Designing a minibinder against a polyphosphate kinase N-terminal domain

The binder covers a helical surface of mixed nonpolar and charged side chains on its target, a polyphosphate kinase N-terminal domain-containing protein from Bacillota. All structures and outcomes here are model predictions, and none was measured.

Target sequence, possibly one domain of the protein: MMNKNYDFSYTQDRELSWLKFNERVLREADKKNVPIFERLKFLEIFTNNLDEFFMVRVGSIHEMSLIHDNHRDIRSDLTPEEQLDEIAKHVRPLYELRDKIFAKVSRELADKKIKRCQIEELEKEEKKN

Starting binder, 82 residues: MTEEEFNERFKMALKYGSWILNSPKKSKETAEVMLRVIENMLSDFREYAKKNGEVSDESLRLYRELKELYEKLYKKFIGDDN

Predicted structure:
Amino acid sequence: MMNKNYDFSYTQDRELSWLKFNERVLREADKKNVPIFERLKFLEIFTNNLDEFFMVRVGSIHEMSLIHDNHRDIRSDLTPEEQLDEIAKHVRPLYELRDKIFAKVSRELADKKIKRCQIEELEKEEKKN
Amino acid sequence: MTEEEFNERFKMALKYGSWILNSPKKSKETAEVMLRVIENMLSDFREYAKKNGEVSDESLRLYRELKELYEKLYKKFIGDDN
Repeated sequence: MMNKNYDFSYTQDRELSWLKFNERVLREADKKNVPIFERLKFLEIFTNNLDEFFMVRVGSIHEMSLIHDNHRDIRSDLTPEEQLDEIAKHVRPLYELRDKIFAKVSRELADKKIKRCQIEELEKEEKKN
Repeated sequence: MTEEEFNERFKMALKYGSWILNSPKKSKETAEVMLRVIENMLSDFREYAKKNGEVSDESLRLYRELKELYEKLYKKFIGDDN
């Protein structure tokens, strides 16, 4: 009897499994034996994946929370609002990890005397506040 | 990414972010995640504007609104720690 238990928690974990896959992308960016350009690429891939996840999956769940906030998803056993909260609990550590890795990569770039941080801090010449 | 795609992202972020801001029971984790998403969107738009030299008035308005929402979310959920 093959009673492999494919329960609904595995199905409702697709978003979380996708986030675990993206954790592996971050881990590639933390490998010292990977050239620095490739480490930056993995950081960019991670960020793009999370941006798309937000636009598509979080956006869809949010729309459901506005229409039927108490209707449970048959796959997750959670309301849409509970799903969003659970997602956030898993996403926040990934951004923390990304920040730590980006800081390491940024320090290595700074040692080459090339500073790109001015672009992000540029205030469009607000001398005339 | 096109300017229209930025506008769509900004509008969605404004809608979801405003919902978080106005909800009495949203967690700090949810707000922190949204703050990071907004940071990425704003940074990407600044790079786009730098490459293209100009952007529409609508895009600038949405950018400013999202930046204001970011500051409100930060103040409510994180506080001025710096």

Each trial changes the best binder so far, called the reference, and is compared with it.

Trial 1: What do R9N and N40V do?

Prediction: Predicted binding is greatly reduced. In the reference, binder Arg9 forms a salt bridge with target Asp51, and binder Asn40 rests against target Thr47. The variant cannot be placed reliably, so its contacts offer no explanation.

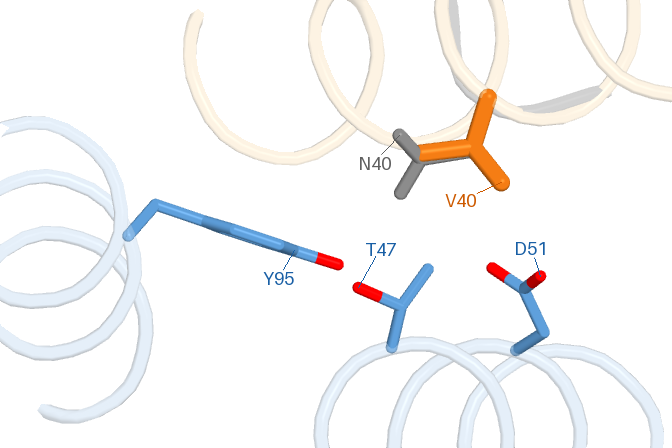
N40V laid onto the reference pose, with the old side chain gray, the new one orange, and target Thr47, Asp51 and Tyr95 blue. In every panel, a dashed line is a polar contact in that particular model; the text counts only contacts that most of the models share.

Trial 2: How do R36K and E47A fare in helix 2?

Prediction: Predicted binding is essentially unchanged, and the reference stays. Lysine, positive like arginine, keeps the salt bridge to target Asp99 and the packing on Tyr95. Binder position 47 has no lasting contact either way.

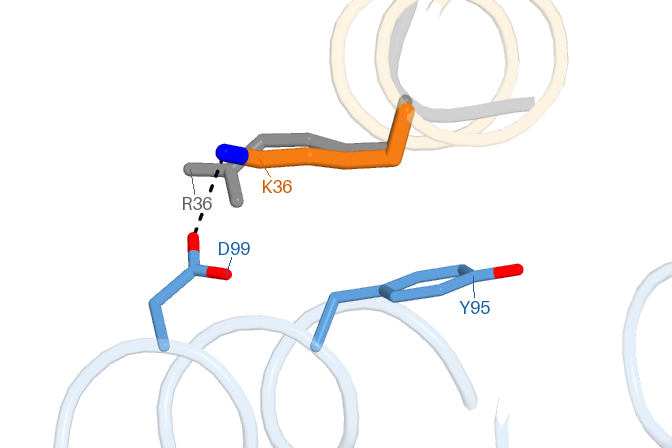
R36K beside target Tyr95 and Asp99.

Trial 3: What about E29V with R36Y?

Prediction: Predicted binding is improved, and both changes carry forward. Binder Val29 lies against target Ala88, Lys89 and Arg92, where glutamate met only Arg92. Binder Tyr36 stays on target Tyr95 and trades the salt bridge for hydrogen bonds to Arg92 and Asp99. The broader packing probably helps.

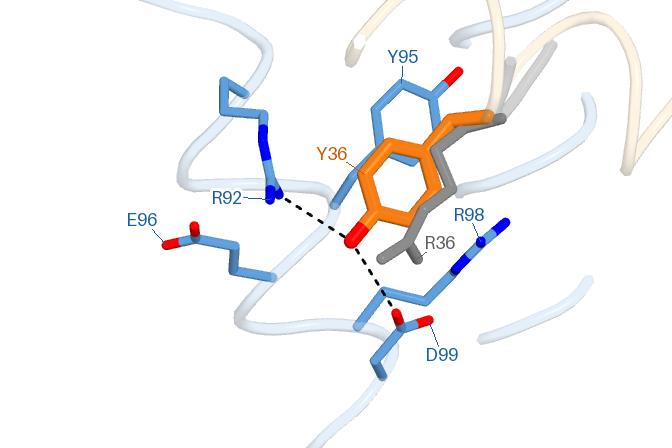
R36Y among target Arg92, Tyr95, Glu96, Arg98 and Asp99.

Trial 4: What follows from W19Y and T30Y?

Prediction: The variant is less likely to bind, by the model. Binder Tyr19 only grazes target His62, Glu81 and Leu84, which tryptophan covered. Binder Tyr30 gives up threonine's hydrogen bond to target Asp85 to meet Phe54, Val58 and Leu84. Its bulk may displace binder Met12 and Tyr16, which both lose target Phe54.

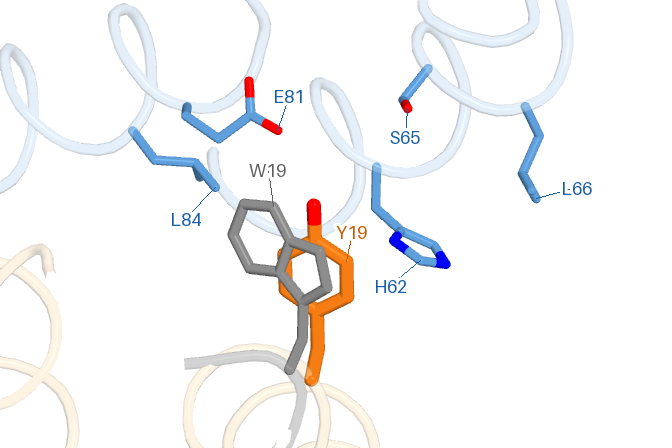
W19Y near target His62, Glu81 and Leu84.

Trial 5: How do V29E and Y36K compare with the reference?

Prediction: Predicted binding is reduced. Binder Glu29 loses target Ala88 and Lys89, while binder Lys36 loses target Arg92 but forms a salt bridge with Asp99. Either loss could be responsible.

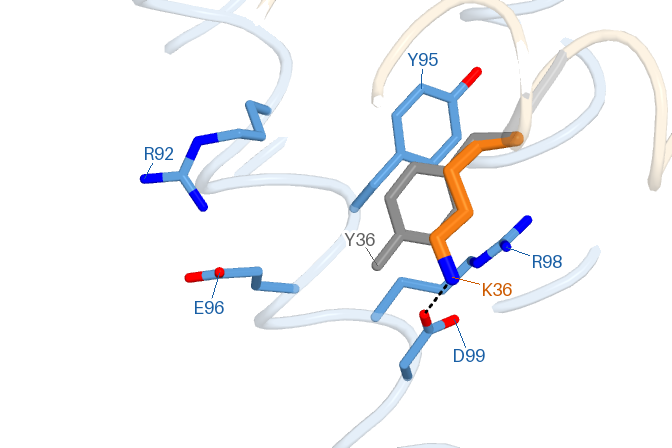
Y36K with target Arg92, Tyr95 and Asp99.

Trial 6: What happens with Y16V and V33L?

Prediction: By the model, binding is far less likely. Binder Tyr16 spanned target Phe54, Val58, His62 and Leu84, whereas the smaller valine reaches only Val58. Binder Leu33 adds target Phe54 and Tyr95 to its contacts with Ala88, Val91 and Arg92. The missing ring or crowding by leucine may outweigh that gain.

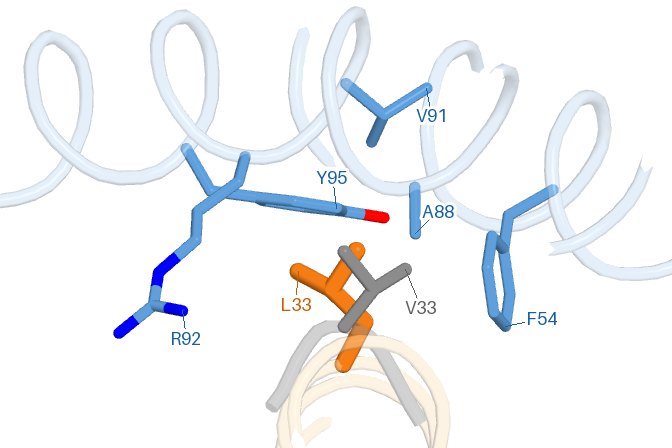
V33L among target Phe54, Ala88, Val91, Arg92 and Tyr95.

Trial 7: And R9D with V33L?

Prediction: Predicted binding is sharply reduced. No dependable pose emerges, so explanations are tentative. Binder Arg9 lay against target Met55, and aspartate there might be repelled by the nearby target Asp51 and Glu52. Binder Leu33 may also be too large.

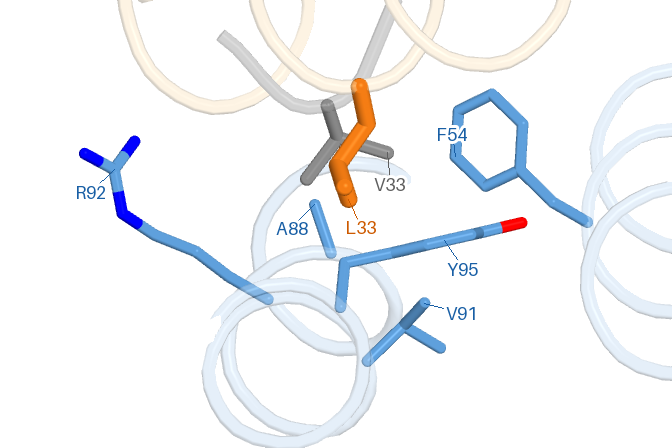
V33L with target Phe54, Ala88, Val91, Arg92 and Tyr95.

Trial 8: What do E8V and Y36H bring?

Prediction: They leave predicted binding reduced. Binder position 8 only brushes target Met55 before and after. Binder His36 keeps target Tyr95 but loses the hydrogen bonds to Arg92 and Asp99, plausibly because histidine is shorter than tyrosine.

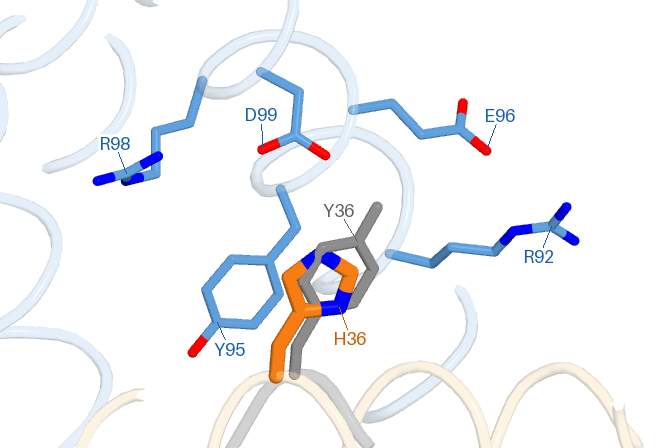
Y36H facing target Arg92, Tyr95 and Asp99.

Trial 9: How does the design respond to D44A and K67E?

Prediction: It is more likely to bind, by the model, and becomes the reference. Binder Asp44 sat close to target Asp51, so alanine probably relieves repulsion between like charges without needing a contact of its own. Binder position 67, in helix 3, has no steady contact, though its contribution cannot be separated out.

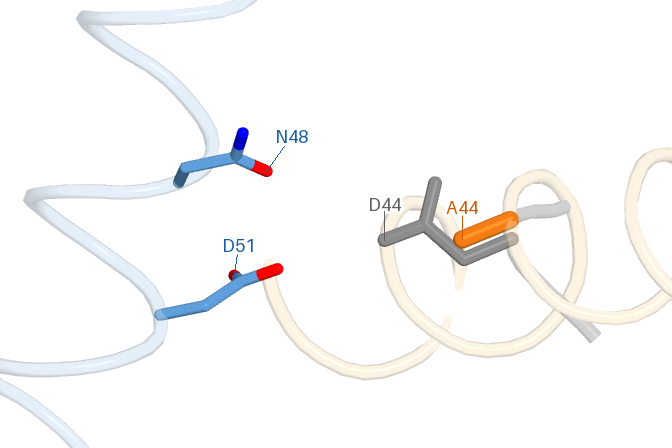
D44A near target Asn48 and Asp51.

Trial 10: What comes of W19Y, S23L and T30L?

Prediction: Predicted binding is improved, and all three changes are kept. Binder Tyr19 holds target His62 and Leu84 but lets go of Glu81. In the binder's loop, Leu23 now meets that glutamate, where serine had no steady partner. Binder Leu30 exchanges the hydrogen bond to target Asp85 for nonpolar contact with Phe54, Leu84 and Ala88. Since W19Y also appeared in trial 4, the leucines may make the difference.

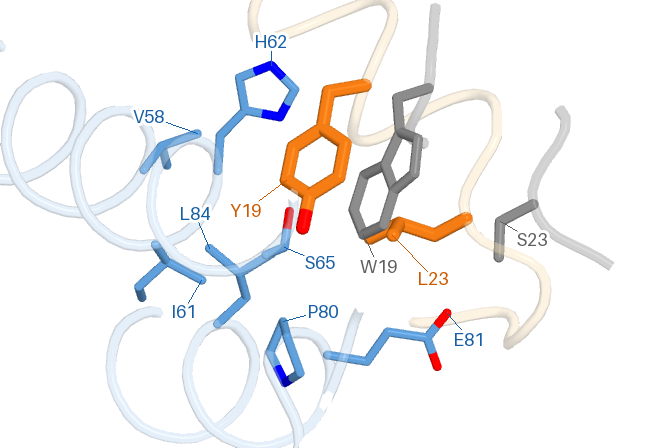
W19Y and S23L near target His62, Glu81 and Leu84.

Trial 11: What is the effect of K25R, Y36K and G79V?

Prediction: Predicted binding is about unchanged, so none is adopted. Binder Arg25 settles against target Glu81, and binder Val79 makes no steady contact. Binder Lys36 keeps target Tyr95 and replaces the hydrogen bond to Asp99 with a salt bridge. This tolerance hints that V29E mattered more in trial 5.

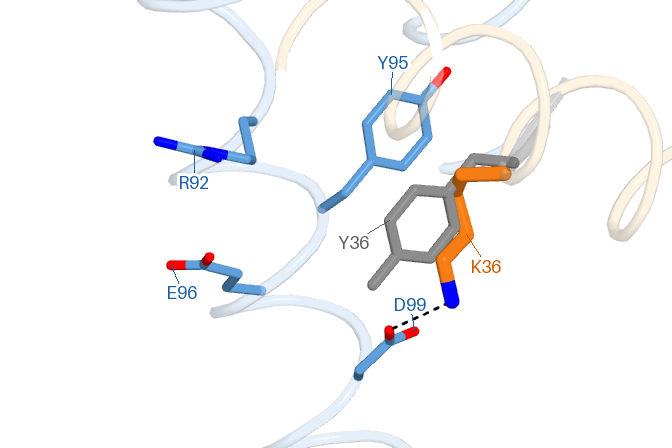
Y36K beside target Arg92, Tyr95, Glu96 and Asp99.

Trial 12: How do M12R and A13I fare in helix 1?

Prediction: The model finds binding about as likely, and the reference stands. Both larger side chains make fuller contact with target Met55, and binder Arg12 adds a salt bridge to target Glu52. The contacts do not explain the lack of a gain.

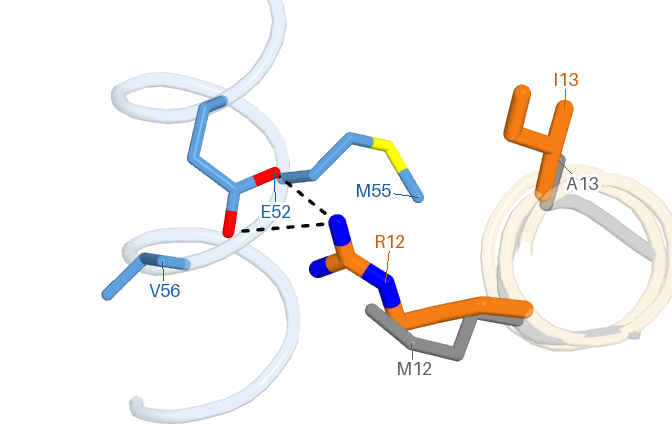
M12R and A13I with target Glu52, Met55 and Val56.

Trial 13: What about I20V with Y36R?

Prediction: Predicted binding is largely unchanged, and neither is kept. The shorter binder Val20 loses target Phe54 and Val58, perhaps offset as binder Met34 reaches target Val58. Binder Arg36 retains target Tyr95 and pairs with Asp99, though it sits near the target's positive Arg98.

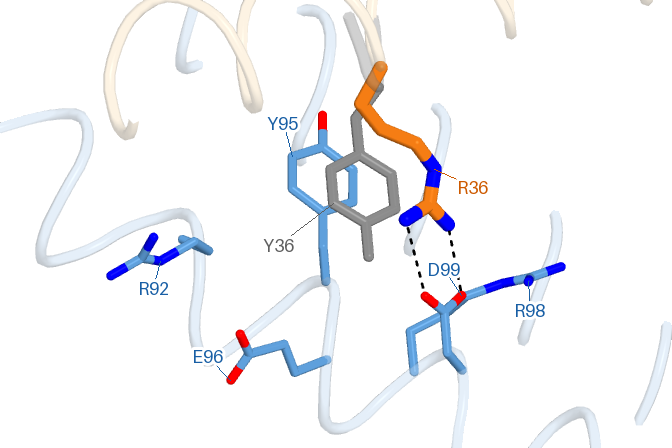
Y36R among target Tyr95, Arg98 and Asp99.

Trial 14: What do K15D, L30V and E32D do?

Prediction: They leave predicted binding roughly unchanged and the reference in place. Binder position 15 only skims the target either way. Binder Val30 loses target Phe54 but keeps Leu84 and Ala88, and binder Asp32 preserves the salt bridge with target Arg92.

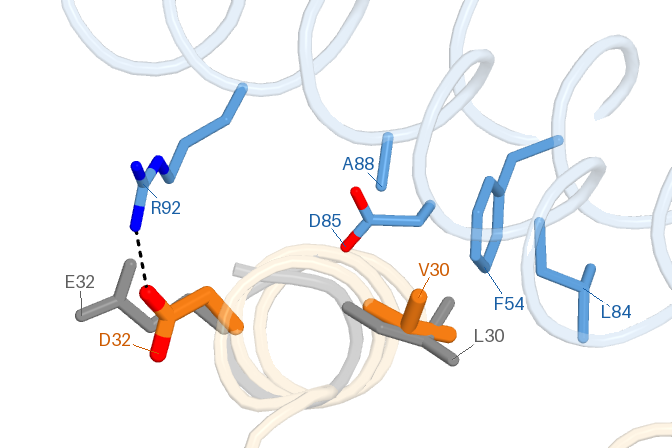
L30V and E32D near target Phe54, Leu84, Ala88 and Arg92.

Trial 15: What happens with P24R, V33L and V37H?

Prediction: The design is much less likely to bind, by the model. Its pose is too uncertain to assign contacts. In the reference, binder Pro24 touches target Glu81, and both binder valines adjoin target Phe54. Larger replacements, especially polar histidine, may fit poorly around that ring.

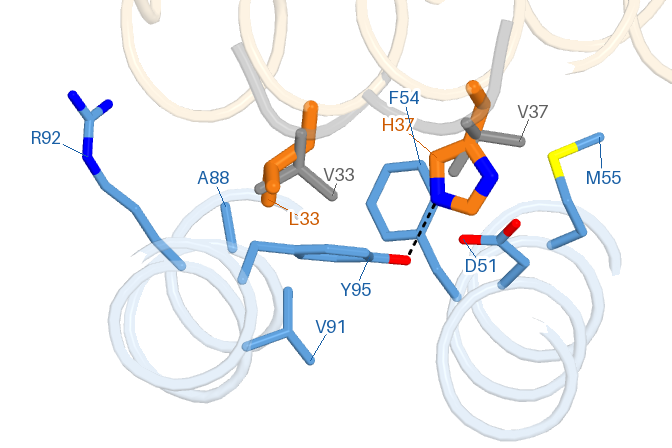
V33L and V37H with target Asp51, Phe54, Met55 and Val91.

Trial 16: How about R9K and A13I?

Prediction: Predicted binding is nearly unchanged, and the reference remains. Binder Lys9 loses arginine's faint contact with target Glu52. Binder Ile13 again leans on target Met55 without evident benefit, while binder Met34 loses target Phe54.

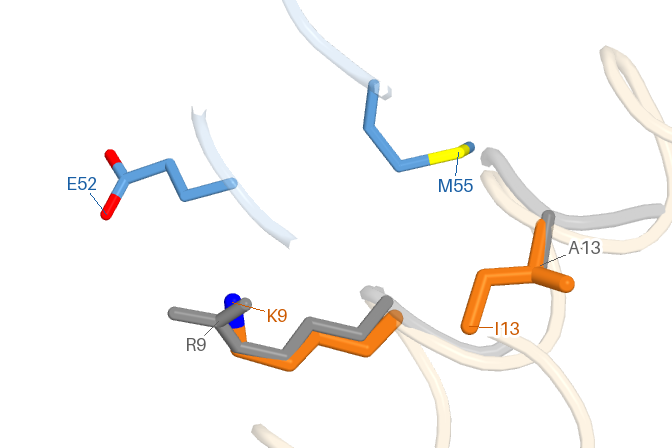
A13I and R9K beside target Glu52 and Met55.

Trial 17: What follows from E32L and N40V?

Prediction: Predicted binding is strongly reduced. Binder Leu32 loses glutamate's salt bridge with target Arg92. Binder Val40 keeps target Thr47 but loses asparagine's hydrogen bond to Asp51. Both charged target residues lose a polar partner, a likely cause of the drop.

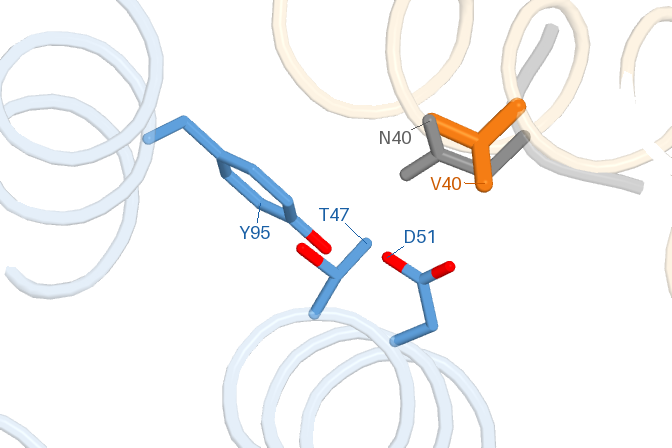
N40V near target Thr47, Asp51 and Tyr95.

The best design comes from trial 10 and carries W19Y, S23L, E29V, T30L, R36Y, D44A and K67E. Its predicted binding is greatly improved over the start, and its interface is modelled with confidence.

Final binder: MTEEEFNERFKMALKYGSYILNLPKKSKVLAEVMLYVIENMLSAFREYAKKNGEVSDESLRLYRELEELYEKLYKKFIGDDN

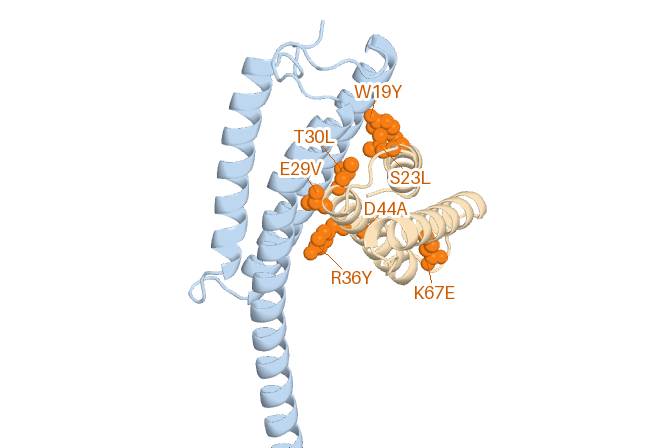
The final complex, with the target pale blue, the binder pale orange and side chains that differ from the start as orange spheres.

What does this target want from a binder?

The predictions favor nonpolar cover over target Phe54, Val58, Leu84 and Ala88. The binder supplies it with Tyr16, valines at 29, 33 and 37, and leucine or valine at 30, flanked by Tyr19 and Leu23. Around this patch they favor polar partners: an acid at binder position 32 for target Arg92, binder Asn40 for target Asp51, and tyrosine, lysine or arginine at binder position 36 to reach target Asp99.

On the binder, they argue against aspartate at 44 and against R9N, R9D, Y16V, T30Y, V33L, Y36H, V37H and N40V. Each was tested only alongside other changes, so individual blame is an inference, best supported for V33L and N40V, which accompany a large predicted loss whenever they appear.